# Mutating a nanobody against a CYTH domain protein

The target is a CYTH domain-containing protein from the Microgenomates group. All structures and binding outcomes here are computed, not measured.

Target sequence: MDEVEIRGKVGRKEFNKLQEFFSKKTLFVDEYERLTIDISPGFDPKTRNWDQINKKDDNNQIDLRIKKSGKNEKISVKLGYYASKSRQEFEIELKEGELIDSLRLFEALGFKTGMIYFWKSSLYKYNDFEIKINEYPSGYRDWEIESQNPEYDPDELATELNLHPFTEEEFREYIDWKNNNLHEIYSIDKVKELLKNYV

Starting nanobody: QVQLVESGGGLVQAGGSLRLSCAASGFTSSLRLTYWYRQAPGKEREWVAAINSNGDFIEYADSVKGRFTISRDNAKNTVYLQMNSLKPEDTAVYYCYVFTFGSYWGQGTQVTVSA

The two are predicted to dock like this:
Amino acid sequence: MDEVEIRGKVGRKEFNKLQEFFSKKTLFVDEYERLTIDISPGFDPKTRNWDQINKKDDNNQIDLRIKKSGKNEKISVKLGYYASKSRQEFEIELKEGELIDSLRLFEALGFKTGMIYFWKSSLYKYNDFEIKINEYPSGYRDWEIESQNPEYDPDELATELNLHPFTEEEFREYIDWKNNNLHEIYSIDKVKELLKNYV
Amino acid sequence: QVQLVESGGGLVQAGGSLRLSCAASGFTSSLRLTYWYRQAPGKEREWVAAINSNGDFIEYADSVKGRFTISRDNAKNTVYLQMNSLKPEDTAVYYCYVFTFGSYWGQGTQVTVSA
């Protein structure tokens, strides 16, 4: 799926203003919690970082995630260079009990390391933009604006809303910061513990 | 089983102080964002304060900033709300809410501030 997407951080005050603005414009689409198990290759638990995210033009990159939102659980794979405009994508919906079995299968194939993410998203649609406002258990918040329609430029909307998109360097720094401060190191045992208490 | 138990509510005169506690048990994640919310009769529930598990992220609603202090004691798995300079408009049921892997609410504790 081809899309133009930009991202940035936002404080509580701006977060509340954005939620109020989009809710009043009757643009609210959904609110969901997302648990993501990212077992993409190249994760180093000592640095809490992926070596492949730092390699330019590597078309052999694998983005392998298992995602859970409520009862909806799926495997999501993207193949190709991380910064490519478009990557080949595959998704498989999982049935009850298959999430842990999928992790065991991937570990047998060598996908043994990674991280666990959790956040709450509020999803809004405004013209042909999709806007996500994400809140993490650490208290930090970020936003995403994207569009598949070239007549709708996410940077113009960000300017209108007085939002400050990350530069590429700022985004990499933010990812490194999140990995060291917000996300948990993956293990099957940790996933099992979290799922016992997840509603 | 995750449980949240609020305590410390009561009746107090305007200008007084109360300390609320939210005791948590059954959580498996170290990453938790704890909120205090309140709901006055006939009004919508409103956010009051938030603190994360490290204590390095703290936020307050404008209406309580400078008067309320949120804090935590990780050894007791308890988050506190110190409420000073209380006003009649602070009268409400105060709820503990924890955002982690899942969302959890306590049962609430009544705070009543008399003129």

Numbering runs sequentially along each chain, not by an antibody scheme.

The binder sits over the target's 135–141 segment. In CDR1, L33 pairs backbone to backbone with target P137. In CDR2, F57 covers target S138, G139 and Y140, while E59 forms salt bridges with target R12 and R141. CDR3 brings F99 and F101 against target F118.

Each variant is built on and compared with the template, the best design so far.

## 1. F101→V

Binder F101 rests against target L35, F118 and L194. F101→V is expected to raise affinity and enters the template. Valine keeps target F118 and L194 and trades L35 for Y198, so a compact side chain may suit this hydrophobic patch.

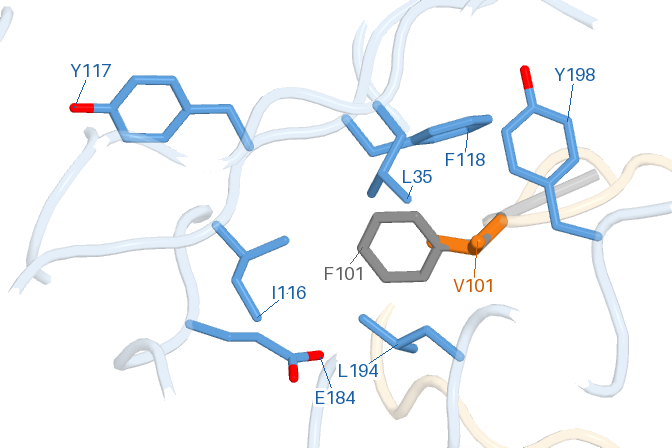
F101→V near target F118, L194 and Y198, with the old side chain gray, the new one orange and target residues blue. The close-ups each come from a single predicted structure, whose polar contacts are dashed; a bond that most other predictions lack is treated as absent in the text.

## 2. G26→Q + S29→R + D56→R

Binder G26 hydrogen-bonds through its backbone to target N197, S29 grazes target E184 and L194, and D56 grazes target Y140. Our model estimates that these mutations sharply diminish binding. No reliable pose emerges, perhaps because the longer side chains crowd the interface.

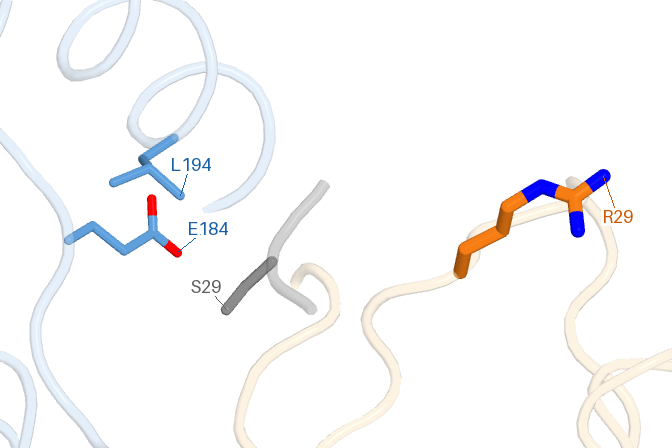
S29→R, overlaid on the earlier pose, near target E184 and L194.

## 3. L33→I + F99→W

Binder L33 touches target P137 and G139, while F99 lies against target F118, K120 and E135 through P137. With both mutations, engagement will likely be enhanced, and both carry forward. I33 keeps the backbone pairing. W99 keeps the packing and adds a hydrogen bond to target E33, which phenylalanine cannot donate. That may help, though neither mutation is tested alone.

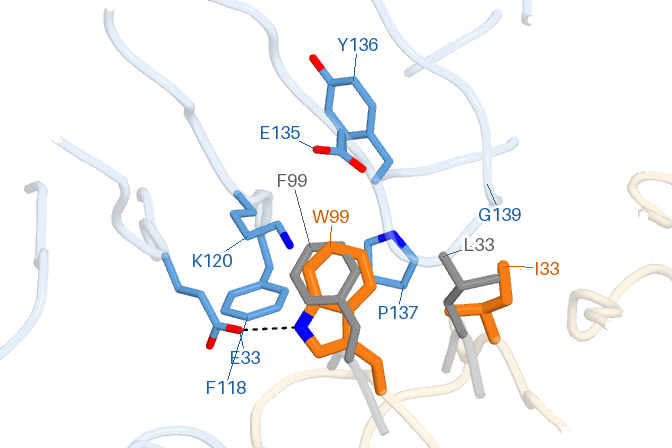
L33→I + F99→W near target E33, F118 and P137.

## 4. F57→Y + T100→S

Binder F57 covers target S138 through Y140, and T100 skims target F118 and P137. The pair is expected to leave affinity about the same, so the template stands. Y57 gains a hydrogen bond to the target's G139 backbone but loses packing with S138, possibly an even trade.

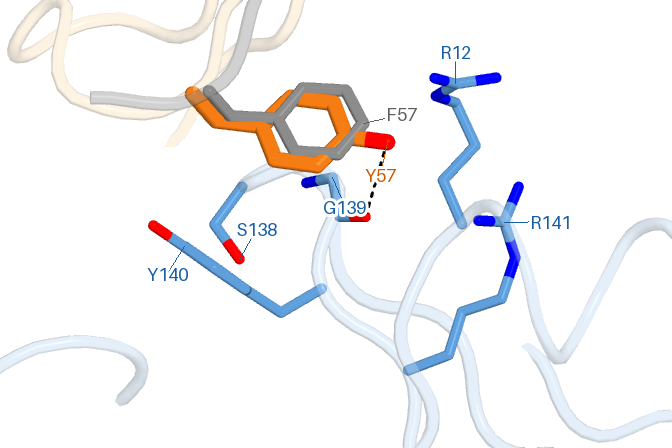
F57→Y near target S138, G139 and Y140.

## 5. L31→N + I33→L + F57→Y

Binder L31 nestles against target P137, S138 and L182, I33 pairs with target P137, and F57 covers target S138 through Y140. Modelled binding drops steeply. N31 only brushes the target, Y57 keeps just target Y140, and binder T28 loses its hydrogen bond to target N197. A polar amide at the largely nonpolar site of L31 is a plausible cause.

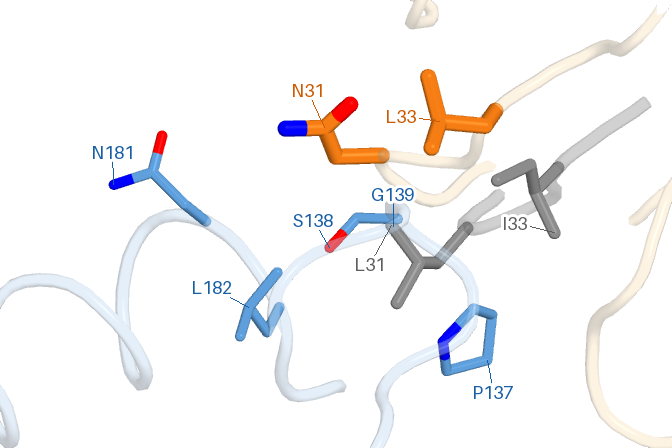
L31→N + I33→L near target P137, S138 and L182.

## 6. S29→P + S30→H

Binder S29 hydrogen-bonds to target E184, which binder S30 only grazes. If the binder takes on both mutations, engagement will likely be badly impaired. The model finds no dependable pose. Proline removes the hydroxyl and may distort CDR1.

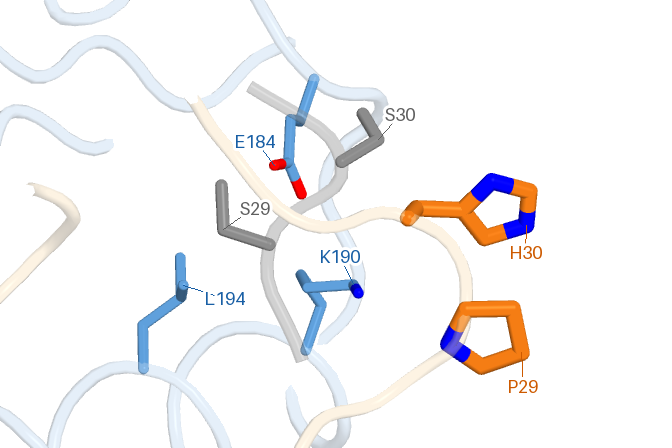
S29→P + S30→H near target E184, K190 and L194.

## 7. D56→N + F57→Y

The backbone of binder D56 hydrogen-bonds to target Y140, beside the stretch that binder F57 covers. These mutations are expected to lower affinity. N56 loses that bond and Y57 slips off target Y140. Although binder L31 gains contact with target H183 and E184, this apparently does not compensate.

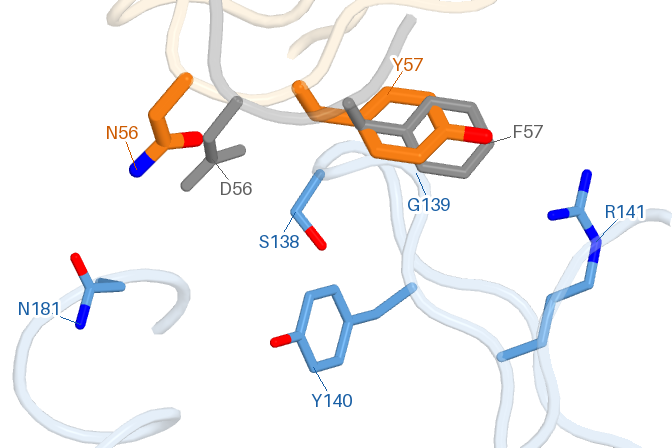
D56→N + F57→Y near target S138, Y140 and N181.

## 8. N52→M

Binder N52 sits against target S138 and hydrogen-bonds to its backbone. Our model estimates that N52→M greatly diminishes binding. Methionine reaches target W177 and L182, and binder N54 bonds to target N181, but the backbone bond and binder E59's salt bridge to target R12 disappear. In this template, the polar losses seem to outweigh the gains.

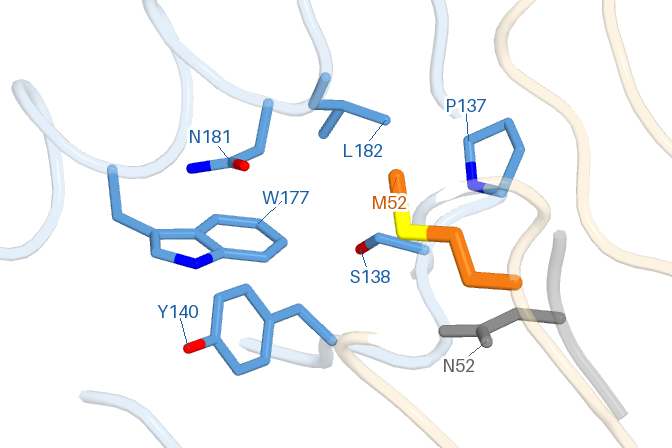
N52→M near target S138, W177 and L182.

## 9. S29→P + I33→P + T100→V

Binder S29 bonds to target E184, I33 pairs with target P137, and T100 skims target F118 and P137. With these mutations, engagement will likely be severely impaired. The binder's placement becomes uncertain. Proline lacks a backbone NH and could disrupt the pairing at 33, though its effect is not isolated.

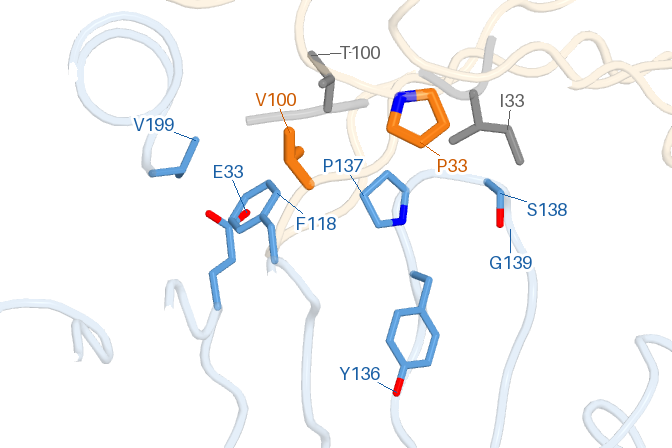
I33→P + T100→V near target F118 and P137.

## 10. L31→I + F57→P

Binder L31 contacts target P137, S138 and L182, while F57 spans target S138 through Y140. The pair is expected to lower affinity drastically. No trustworthy pose results. Proline removes the aromatic cover and may bend CDR2.

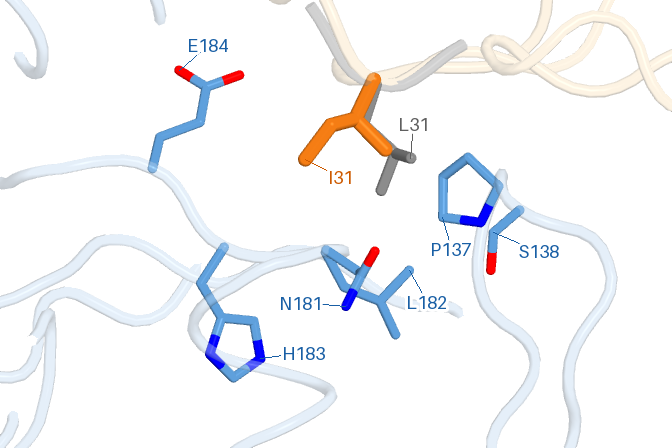
L31→I near target P137, S138 and L182.

## 11. F57→Y + T100→S + V101→I

This variant repeats variant 4 and also mutates binder V101, which touches target F118, L194 and Y198. Estimated binding falls sharply, with no reliable pose. Since variant 4 is roughly neutral, V101→I is implicated in this background. Shape may matter, as size alone cannot explain why the larger F101 still docks.

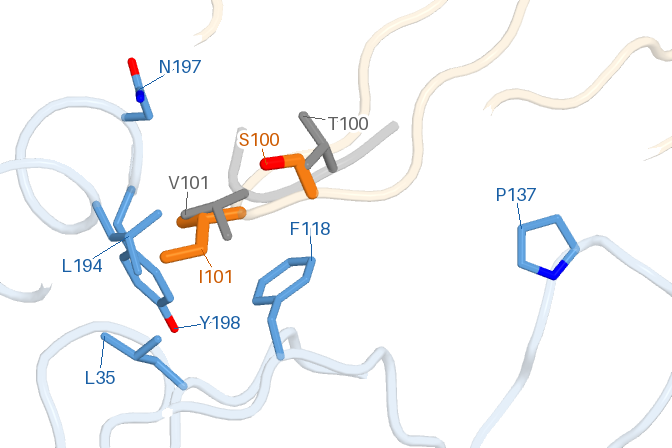
T100→S + V101→I near target F118, L194 and Y198.

## 12. I33→W

Binder I33 meets target P137 through both packing and backbone pairing. If the binder takes on I33→W, engagement will likely be greatly impaired. The model cannot place the binder with confidence. The indole is probably too bulky for a site that accepts leucine and isoleucine.

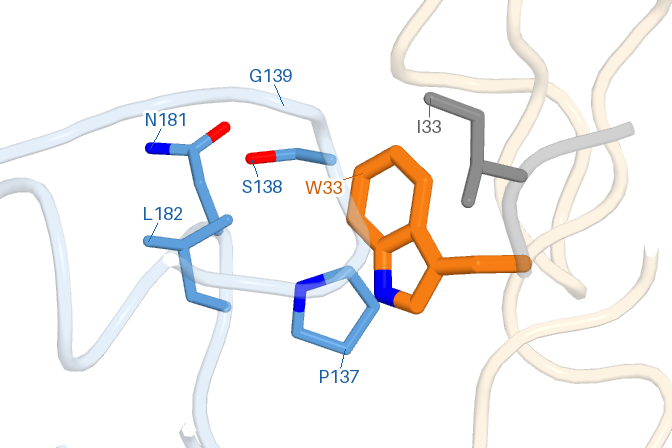
I33→W near target P137, S138 and G139.

## 13. S30→A + F57→K + E59→Y

Binder S30 grazes target E184, F57 covers target S138 through Y140, and E59 forms a salt bridge with target R12. The mutations are expected to lower affinity steeply. No dependable pose appears. Removing an acid and adding lysine near the target's arginines is plausibly unfavorable.

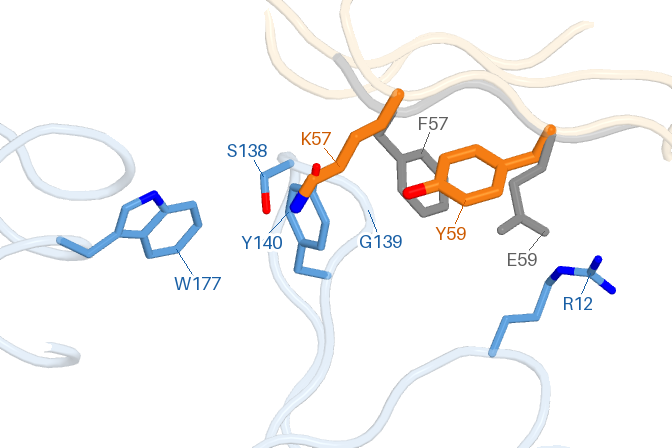
F57→K + E59→Y, overlaid on the earlier pose, near target R12 and Y140.

## 14. L31→Q + D56→F + F57→L

Binder L31 rests on target P137, S138 and L182, while binder D56 and F57 both engage target Y140. Our model estimates much weaker binding. With no settled pose the cause is unclear, but polarity at 31 and the lost ring at 57 are candidates.

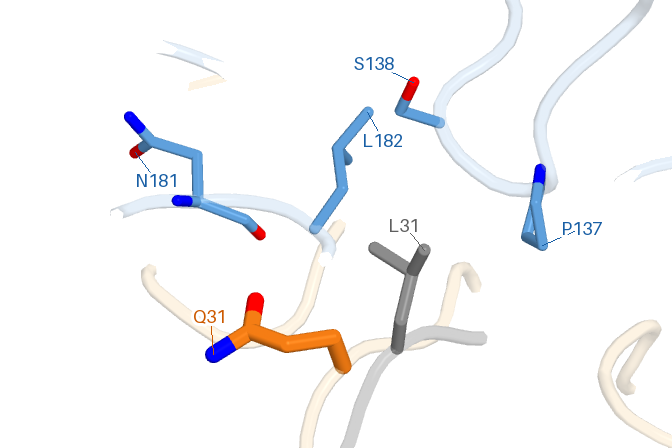
L31→Q near target P137, S138 and L182.

## 15. S29→G + W99→M + V101→R

Binder S29 bonds to target E184, W99 bonds to target E33, and both W99 and V101 press against target F118. With these mutations, engagement will likely be heavily impaired. The pose is unresolved. Losing the indole and pushing a charge into a hydrophobic patch could both contribute.

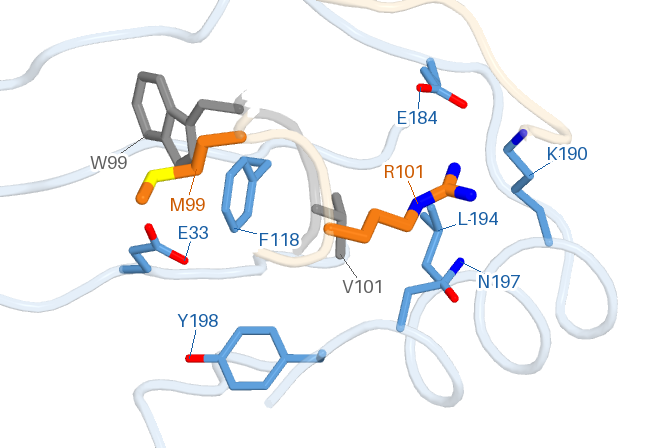
W99→M + V101→R, overlaid on the earlier pose, near target E33, F118 and L194.

## 16. S30→N + L31→A + F57→Y

Binder S30 grazes target E184, L31 contacts target P137, S138 and L182, and F57 covers target S138 through Y140. The set is expected to raise affinity and joins the template. N30 hydrogen-bonds to target E184 through backbone and side chain, A31 keeps target L182, and Y57 bonds to target R141. Binder N54 also bonds to target N181. The added polar contacts may explain the gain, but no single mutation can be credited.

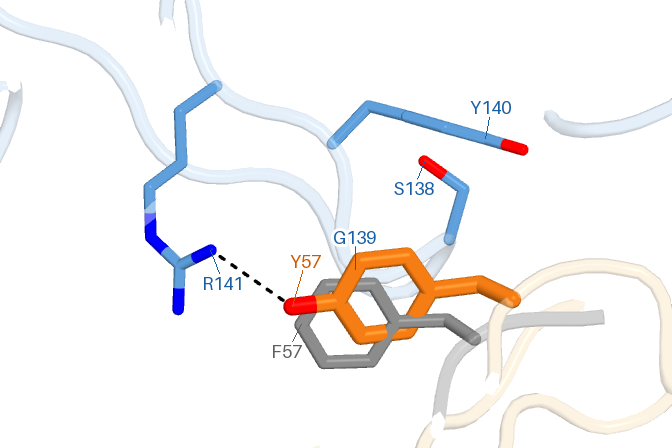
F57→Y near target G139, Y140 and R141.

## 17. R32→H + N52→M + Y104→W

Binder R32 brushes target P137, N52 bonds to the target's S138 backbone, and Y104 bonds to target N197. Our model estimates that the set boosts binding, and it is kept. H32 remains peripheral, M52 lies against target S138 and W177, and W104 rests on target N197. Binder N30 trades its backbone bond with target E184 for a bond to K190, which binder T28 releases. Binder D56 and Y57 gain packing with target W177 and S138, respectively. Given variant 8, the effect of methionine appears to depend on the residues around it.

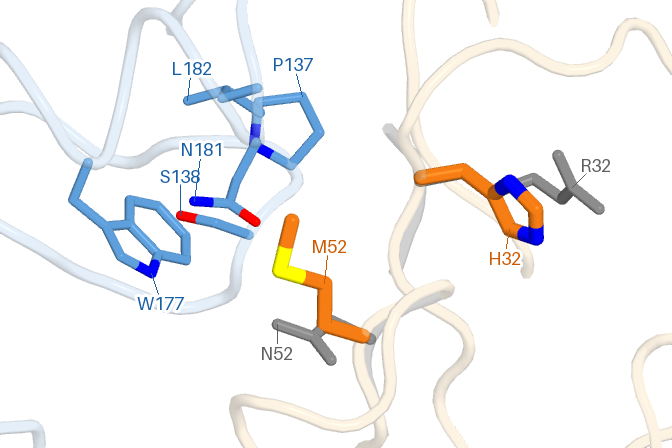
R32→H + N52→M near target P137, S138 and W177.

## What this target wants

Variant 17 is the best design overall, with a confidently modelled interface and predicted binding far better than the start. It carries S30→N + L31→A + R32→H + L33→I + N52→M + F57→Y + F99→W + F101→V + Y104→W.

Final nanobody: QVQLVESGGGLVQAGGSLRLSCAASGFTSNAHITYWYRQAPGKEREWVAAIMSNGDYIEYADSVKGRFTISRDNAKNTVYLQMNSLKPEDTAVYYCYVWTVGSWWGQGTQVTVSA

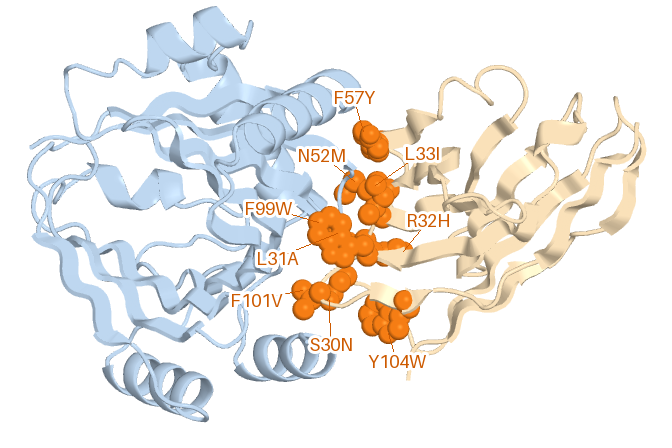
The final complex, with the target pale blue, the binder pale orange and the mutated side chains as orange spheres.

The predictions favor a binder that grips the target's P137–Y140 stretch with an aliphatic residue at 33, its backbone paired to target P137, and an aromatic ring at 57. An acidic residue at binder 59 complements target R12 and R141. In CDR3, they favor tryptophan at 99, which covers target F118 and bonds to E33, and compact valine at 101 against target F118, L194 and Y198.

Toward the rim, they favor a hydrogen-bonding side chain at binder 30 near target E184 and K190, and a nonpolar one at 31 against target L182, where alanine can suffice. Methionine at 52 reaches target W177 but is favored only in combination.

The predictions argue against tryptophan at binder 33 and isoleucine at 101. Less directly, since the evidence comes from combined mutations, they disfavor proline at 29, 33 or 57, polar amides at 31, and positive charge at 57 or 101.